Editing a minibinder against an actinomycete ester cyclase

The binder covered a largely hydrophobic surface of an ester cyclase from Actinomycetes, made up of one exposed helix and the loops and short helical stretches around it. The 64-residue binder reached it with two helices and an N-terminal loop. Nothing was measured at the bench: all structures and outcomes here came from computer prediction.

Target sequence: MNNRARAAALAVFDAINTGELSGLDDLVTEDFVDHGSPFPLPPGPAGYRQVLTFVHHVLGIRYTIDDIFDTDDRVVVRATATGVGVDTIHGPGTEGKSYQMTTVHIYRTEGSLLAEHWGVRDELGARIQLGSLPAPDPGAFANAPQGA

Starting binder: FFFFFGGPTREGRIKMARAIIKKIDDLIEEVEESDDDDDDDEELKEVLRTIKQYFVNMIEYLEN

The predicted pose of the binder on its target:
Amino acid sequence: MNNRARAAALAVFDAINTGELSGLDDLVTEDFVDHGSPFPLPPGPAGYRQVLTFVHHVLGIRYTIDDIFDTDDRVVVRATATGVGVDTIHGPGTEGKSYQMTTVHIYRTEGSLLAEHWGVRDELGARIQLGSLPAPDPGAFANAPQGA
Amino acid sequence: FFFFFGGPTREGRIKMARAIIKKIDDLIEEVEESDDDDDDDEELKEVLRTIKQYFVNMIEYLEN
């Protein structure tokens, strides 16, 4: 038997991708908590709407769900976040460059609703793709000095 | 969400926050210039202003 909140998780990702965030009241609990926000949020759908507005409109991120599974009280989504660099946000030389991040999202659930969210994102990979950080140099490990 | 810009320095974080504020201001202006002036647009602008204020408060904290 699938977790009843699996549909709510799918609906959230659809809402992020379309920017139609008015329906979050039906998808998350009144005391919903998002642990990954870059800024403080009020509880519940009001808070989640704020951070998802930031994701969709300010960062311009879109998701493709790669995997989804659930337990009695969890839903887990692995998704590819796709975005485009913006010089003023991502640094010089990033404008117009595409990037992709593997992301993982874990929701604690209550009935058919999402109650809590943890998310991780491969931001290092995105910065390397955009040229705002250098790619690791494999030779640096072979040439590392021994001791001081 | 962590954001992959600004770096660890105080100055880098302030610069990033100012860039986000500018992006938000540009988005609000785009919505205001739209011919489609409905309730969804007003709600979006209100949320964007709320997000902007968090970054304004962050700059004030980091500068003082």

Each round edited the binder and compared it with the baseline, the best design up to then. Residues belong to the binder unless marked as the target's.

Round 1 was Gly6→Ala + Ile20→His. Gly6, in the loop, had no stable contact, while Ile20, in helix 1, lay against target Phe54. Modeling suggested that the binder lost much of its affinity. His20 touched target Phe54 and Ile89, but Phe4 and Leu48 lost packing contacts. A polar ring may have suited this greasy patch poorly, though Ala6 could also have contributed.

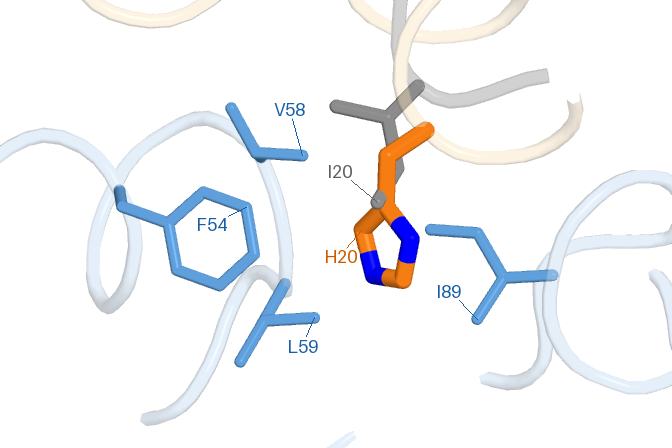
Ile20→His near target Phe54 and Ile89, with the old side chain gray, the new one orange and target residues blue. Dashes in these pictures mark polar contacts in a single prediction; the text goes by what most predictions agree on, which may be fewer bonds.

Round 2, Glu43→Ala + Leu44→Ala, changed two helix 2 residues: Glu43 formed a salt bridge with target Arg49, and Leu44 leaned on target His57. In the model, the pair seemed to diminish affinity sharply. Neither alanine held a contact, probably because a methyl group was too short to reach.

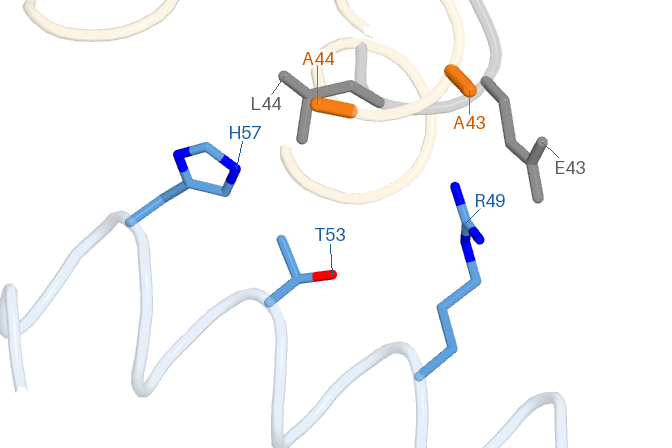
Glu43→Ala + Leu44→Ala beside target Arg49, Thr53 and His57.

Round 3 was Phe2→His + Lys23→Phe. Phe2 had no regular partner, and Lys23, in helix 1, rested on target Val58. The edits were expected to weaken binding. Phe23 added target Val86 and Ile89, but Leu27 lost target Val58 and Leu48 lost target Thr53. The ring may have gained its contacts at its neighbors' expense.

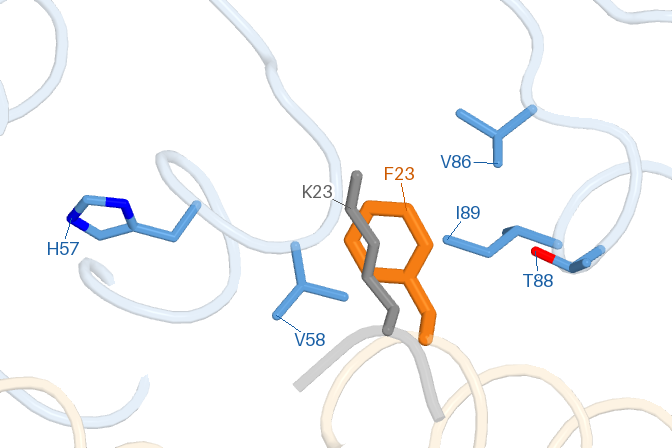
Lys23→Phe near target Val58, Val86 and Ile89.

Round 4 tried Phe5→Gly + Tyr54→Leu. Phe5 touched target Ile89 and His90. Tyr54, in helix 2, covered target Phe39 and Pro40 and hydrogen-bonded to target Gln50 and the Pro40 backbone. Modeling suggested that the binder lost affinity. Gly5 made a backbone hydrogen bond with target Ile89, while Leu54 kept only target Phe39. Leucine has no polar tip, and the missing side-chain hydrogen bonds plausibly mattered.

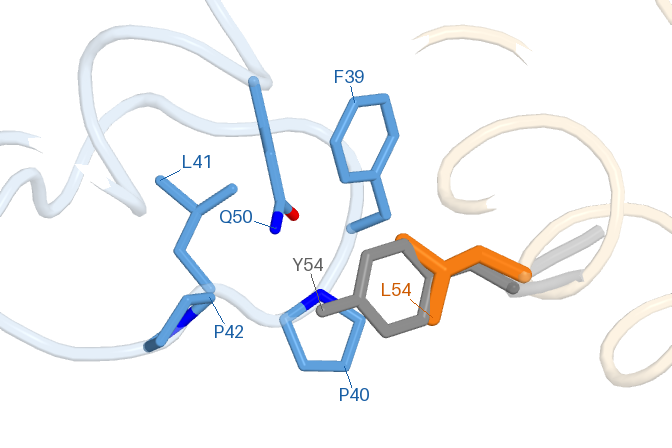
Tyr54→Leu beside target Phe39, Pro40 and Gln50.

Round 5, Ile20→Glu + Lys23→Asp, replaced the residues lying on target Phe54 and Val58. This seemed to diminish predicted affinity severely, and the model could not place the binder with confidence. Two carboxylates would likely be costly to strip of water against such nonpolar partners.

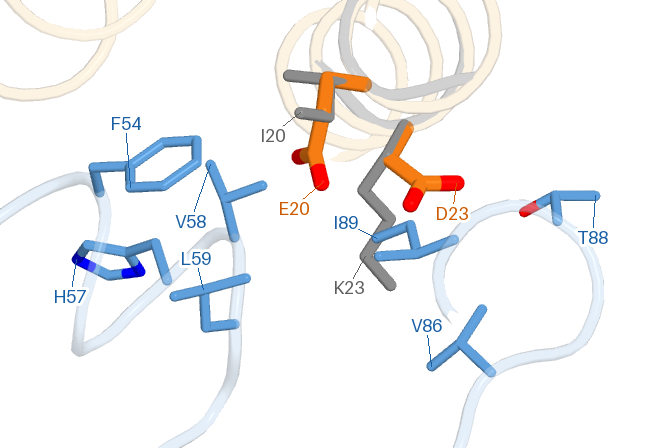
Ile20→Glu + Lys23→Asp overlaid on the earlier pose, near target Phe54 and Val58.

Round 6 combined Phe1→Ile + Lys23→Tyr + Tyr54→Asn. Phe1 lay on target Arg121, Lys23 on target Val58, and Tyr54 spanned target Phe39, Pro40 and Gln50. The set was expected to weaken binding. The binder shifted, Ile1 had no lasting contact, and Tyr23 reached the same residues as Phe23 had. Asn54 kept target Phe39 and Gln50 but was perhaps too short for target Pro40.

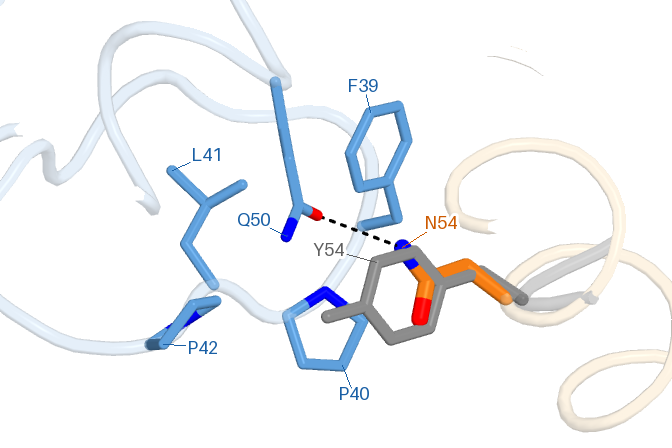
Tyr54→Asn beside target Phe39, Pro40 and Gln50.

Round 7 was Phe3→Leu + Glu43→Leu, at the residues touching target Pro38 and salt-bridging target Arg49, respectively. Modeling suggested that the binder gained affinity, and both edits entered the baseline. Leu3 kept target Pro38, Leu43 packed against target Ser22 and Arg49, and Asp40 gained a hydrogen bond to target Ser22, although Phe4 lost its contacts. The salt bridge was evidently dispensable, perhaps because leucine, unlike alanine, could still reach the arginine.

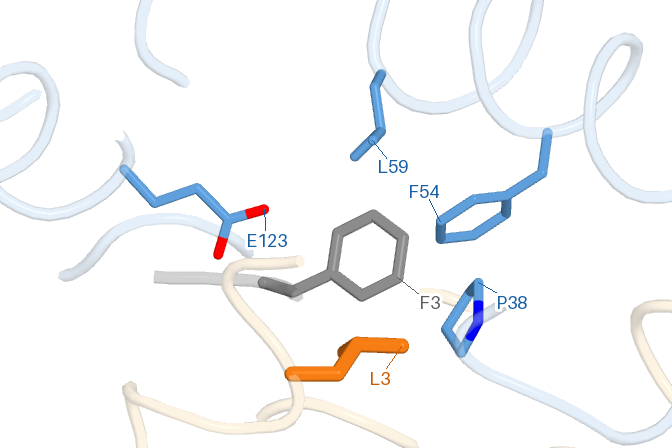
Phe3→Leu near target Pro38, Phe54 and Leu59.

Round 8 tried Phe1→His + Leu44→Val + Phe55→Ala. Phe1 now nestled among target Pro38, Phe54, Leu59 and Arg121; Leu44 touched target His57; and Phe55, in helix 2, met target Phe39 and Phe54. The trio seemed to diminish modeled affinity drastically, leaving no reliable placement. Trimming or polarizing three hydrophobic contacts at once was probably too much.

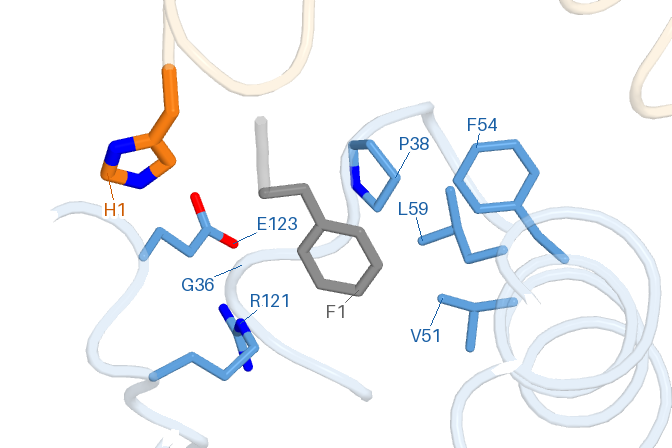
Phe1→His overlaid on the earlier pose, near target Pro38, Leu59 and Arg121.

Round 9 was Asp40→Val + Phe55→Leu. Asp40, in helix 2, hydrogen-bonded to target Ser22, and Phe55 sat against the two target phenylalanines. The edits were expected to weaken binding greatly. Val40 lost its partner, and Leu55 held target Phe39 but not Phe54. The missing hydrogen bond, the missing ring or both could have been responsible.

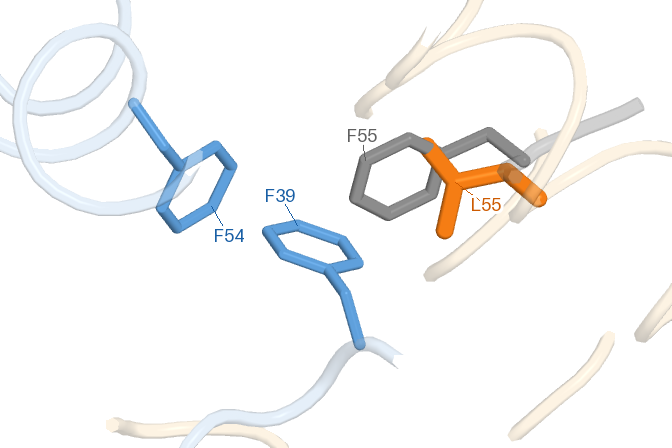
Phe55→Leu beside target Phe39 and Phe54.

Round 10 combined Phe2→His + Gly7→Phe + Tyr54→Lys. Phe2 by then touched target Tyr99, Glu123 and Ala126, loop residue Gly7 had no partner, and Tyr54 still spanned target Phe39, Pro40 and Gln50. Modeling suggested that the binder gained affinity, making this the baseline. His2 kept packing and a backbone hydrogen bond with target Glu123, and Phe7 reached target Ile89. Lys54 lay on target Phe39 and preserved both of tyrosine's hydrogen bonds, as a long chain with a donor tip can. The added ring may have helped, but no edit was isolated.

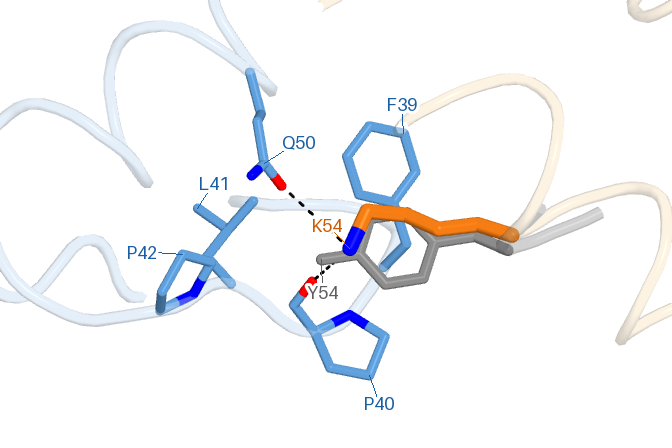
Tyr54→Lys beside target Phe39, Pro40 and Gln50.

Round 11 was Leu3→Ile + Val47→Glu + Leu48→Asn. Leu3 now contacted target Glu123. In helix 2, Val47 met target Arg49, Gln50 and Thr53, and Leu48 met target Thr53. Predicted affinity seemed to fall steeply, with no trustworthy pose. Burying a charge and an amide against the target helix was a plausible cause.

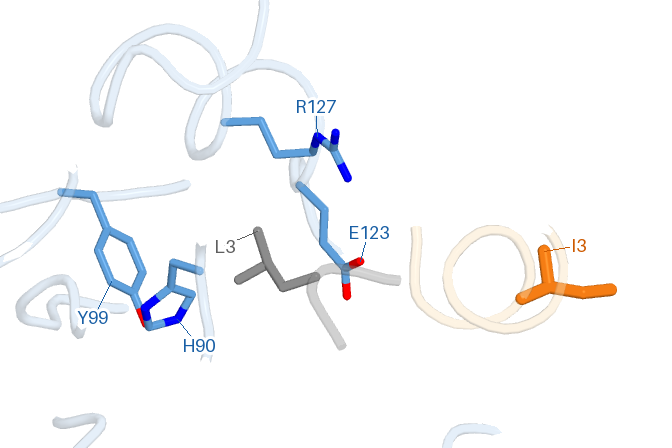
Leu3→Ile overlaid on the earlier pose, near target Glu123 and Arg127.

Round 12 tried Phe1→Arg + Leu3→His + Leu48→Ser. Phe1 sat among target Gly36, Pro38, Val55, Leu59 and Arg121, Leu3 on target Glu123, and Leu48 on target Thr53. These edits were expected to weaken binding greatly. The binder moved, Arg1 and His3 held nothing, and Ser48 only grazed target Thr53. Arginine probably suited Phe1's mostly nonpolar pocket badly.

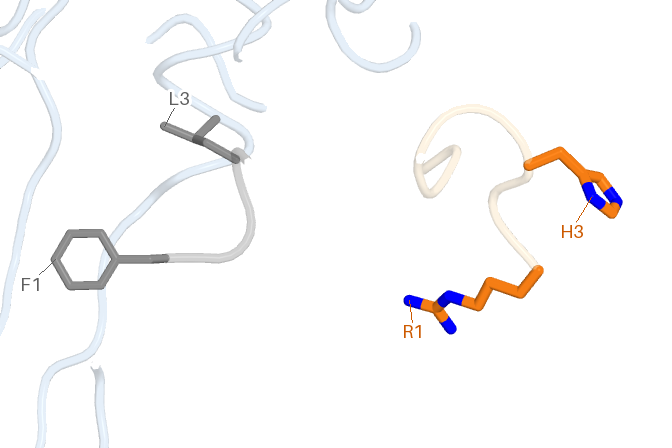
Phe1→Arg + Leu3→His with the old binder overlaid on the new pose, and no target residue near enough to show.

Round 13 was Ile20→Leu + Lys54→Gly. Ile20 touched target Phe54 and Ile89, and Lys54 engaged target Phe39, Pro40 and Gln50. Modeling suggested a large loss of affinity. The pose changed, and Leu20 kept both partners while Gly54 kept none. Glycine, which also destabilizes helices, was the likelier cause.

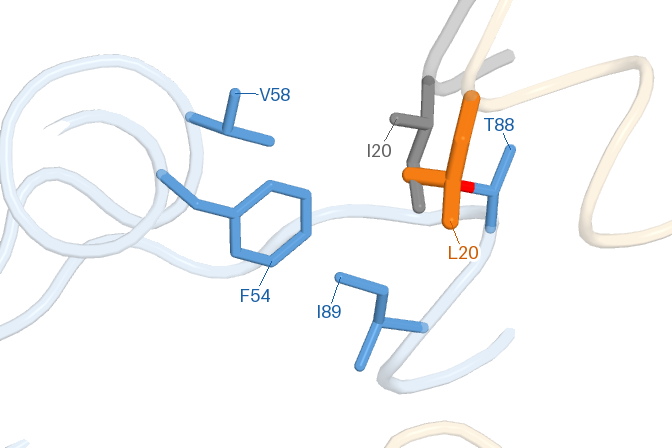
Ile20→Leu near target Phe54 and Ile89.

Round 14, Phe1→Lys + Phe4→Arg, changed the ring in the target Pro38 pocket and one that merely brushed target Phe54 and Ile89. The pair seemed to diminish modeled affinity. Neither new residue found a partner, the binder shifted, and His2 and Leu3 lost their backbone bonds to target Glu123. Phe1 may have been anchoring the loop.

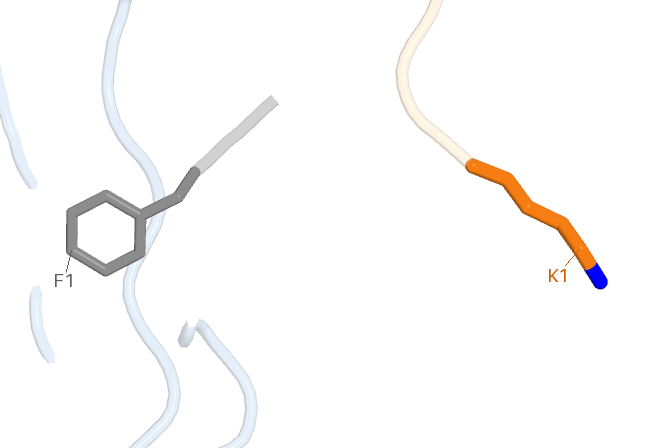
Phe1→Lys with the old binder overlaid on the new pose, and no target residue near enough to show.

Round 15 was Val47→Thr + Thr50→Ala, both in helix 2. Val47 met target Arg49, Gln50 and Thr53, while Thr50 scarcely reached target Gln50. The edits were expected to improve binding and joined the baseline. Thr47 kept all three partners, Ala50 settled against target Gln50, and Phe7 added target Thr88. Threonine's valine-like shape may have suited these polar neighbors, and alanine favors helices, but the contacts explained little.

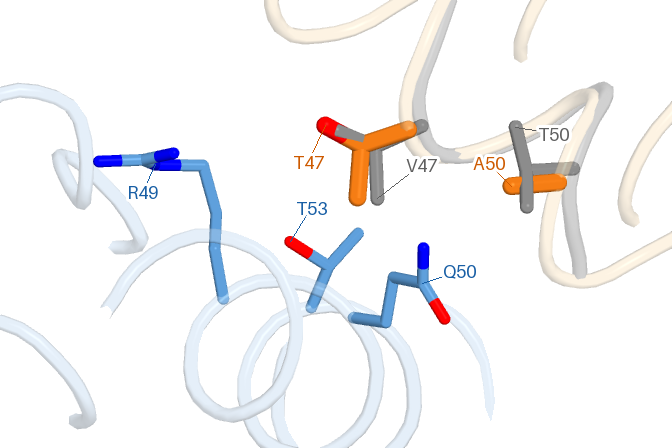
Val47→Thr + Thr50→Ala beside target Arg49, Gln50 and Thr53.

Round 16 combined Met16→Phe + Asp40→Glu + Leu48→Tyr, at residues contacting target Ile89, Ser22 and Thr53, respectively. Modeling suggested that the binder roughly retained its affinity, so the baseline stood. Phe16 kept target Ile89, and Tyr48 added packing and a hydrogen bond with target His57. However, Leu44 lost that histidine and Glu40 only skimmed target Ser22, so gains and losses may have canceled.

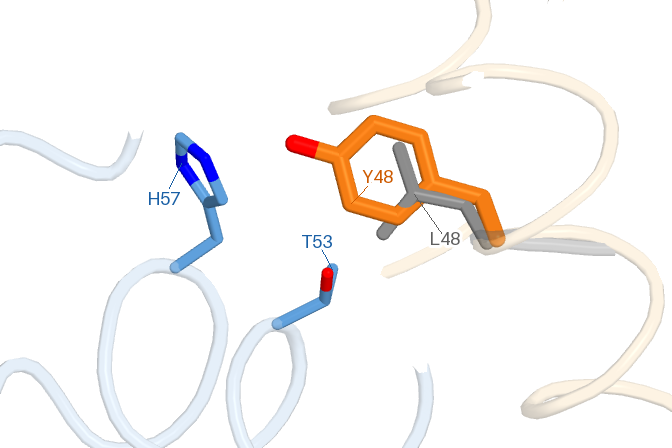
Leu48→Tyr beside target Thr53 and His57.

Round 17 was His2→Gln + Lys23→Arg + Ile51→Arg. His2 contacted target Glu123, Lys23 touched target Val58, and Ile51, in helix 2, sat amid target Phe39, Gln50, Thr53 and Phe54. The set seemed to diminish predicted affinity severely, and no convincing complex emerged. A long, charged residue in Ile51's central spot was the main suspect.

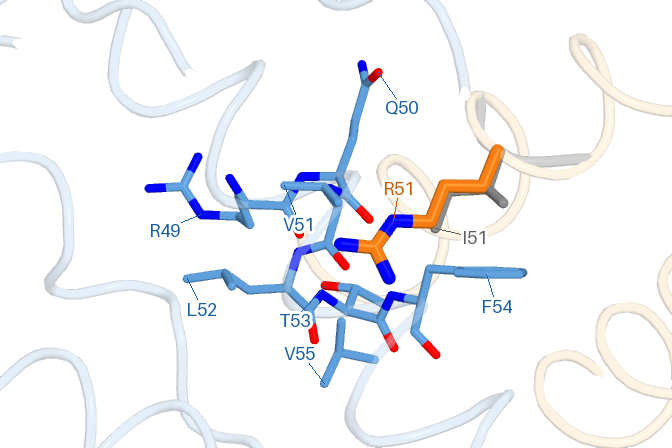
Ile51→Arg overlaid on the earlier pose, near target Gln50, Thr53 and Phe54.

Round 18 tried Ile20→Glu + Leu27→Val, both in helix 1. Ile20 lay on target Phe54 and Ile89, and Leu27 on target His57. The edits were expected to weaken binding greatly, and the model found no dependable placement. As in round 5, a carboxylate facing hydrophobic residues was the likely problem, though Glu20 was never tested alone.

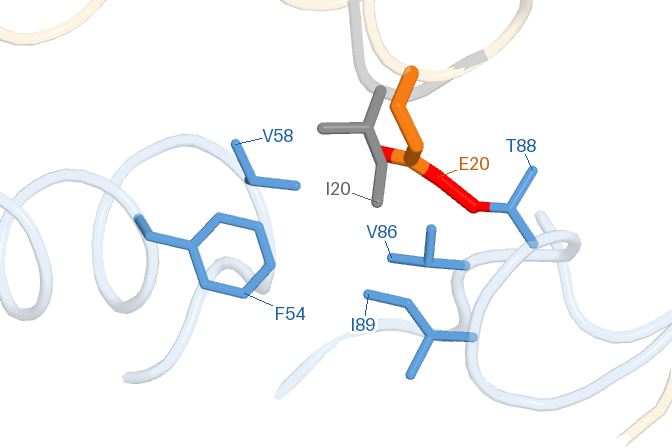
Ile20→Glu near target Phe54, Val58 and Ile89.

The best design came from round 15 and carried Phe2→His + Phe3→Leu + Gly7→Phe + Glu43→Leu + Val47→Thr + Thr50→Ala + Tyr54→Lys. It was predicted to bind far better than the starting binder, with a confidently modeled interface.

Final binder: FHLFFGFPTREGRIKMARAIIKKIDDLIEEVEESDDDDDDDELLKETLRAIKQKFVNMIEYLEN

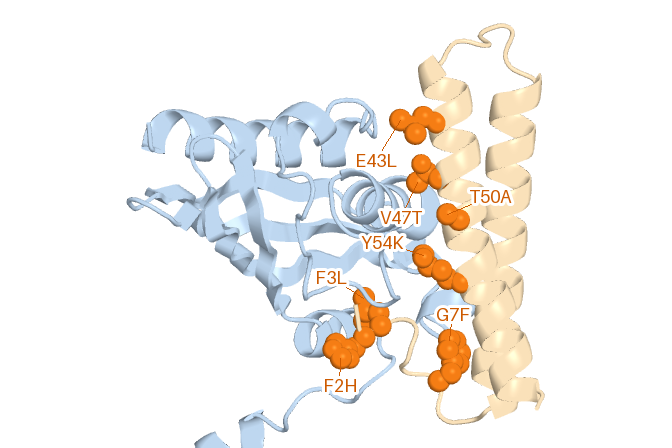
The final complex, with the target pale blue, the binder pale orange and side chains that differ from the start as orange spheres.

With the caveat that edits always came in groups, the predictions favored hydrophobic cover for target Phe39, Phe54 and Ile89, supplied by Ile51, Phe55, Ile20 and Phe7. They favored Phe1 in the pocket by target Pro38 and Arg121, with the loop backbone bonding to target Glu123. Along the target helix, they favored leucines at 27, 43 and 44, a sizable residue such as leucine or tyrosine at 48, and compact, uncharged residues at 47 and 50. Polar contacts fitted at the edges: Asp40 for target Ser22, and a long hydrogen-bond donor at 54 for target Gln50 and the Pro40 backbone. The models argued against charges at 1, 20, 47 or 51, aromatic rings at 23, and shortening the side chains at 44, 48, 54 or 55.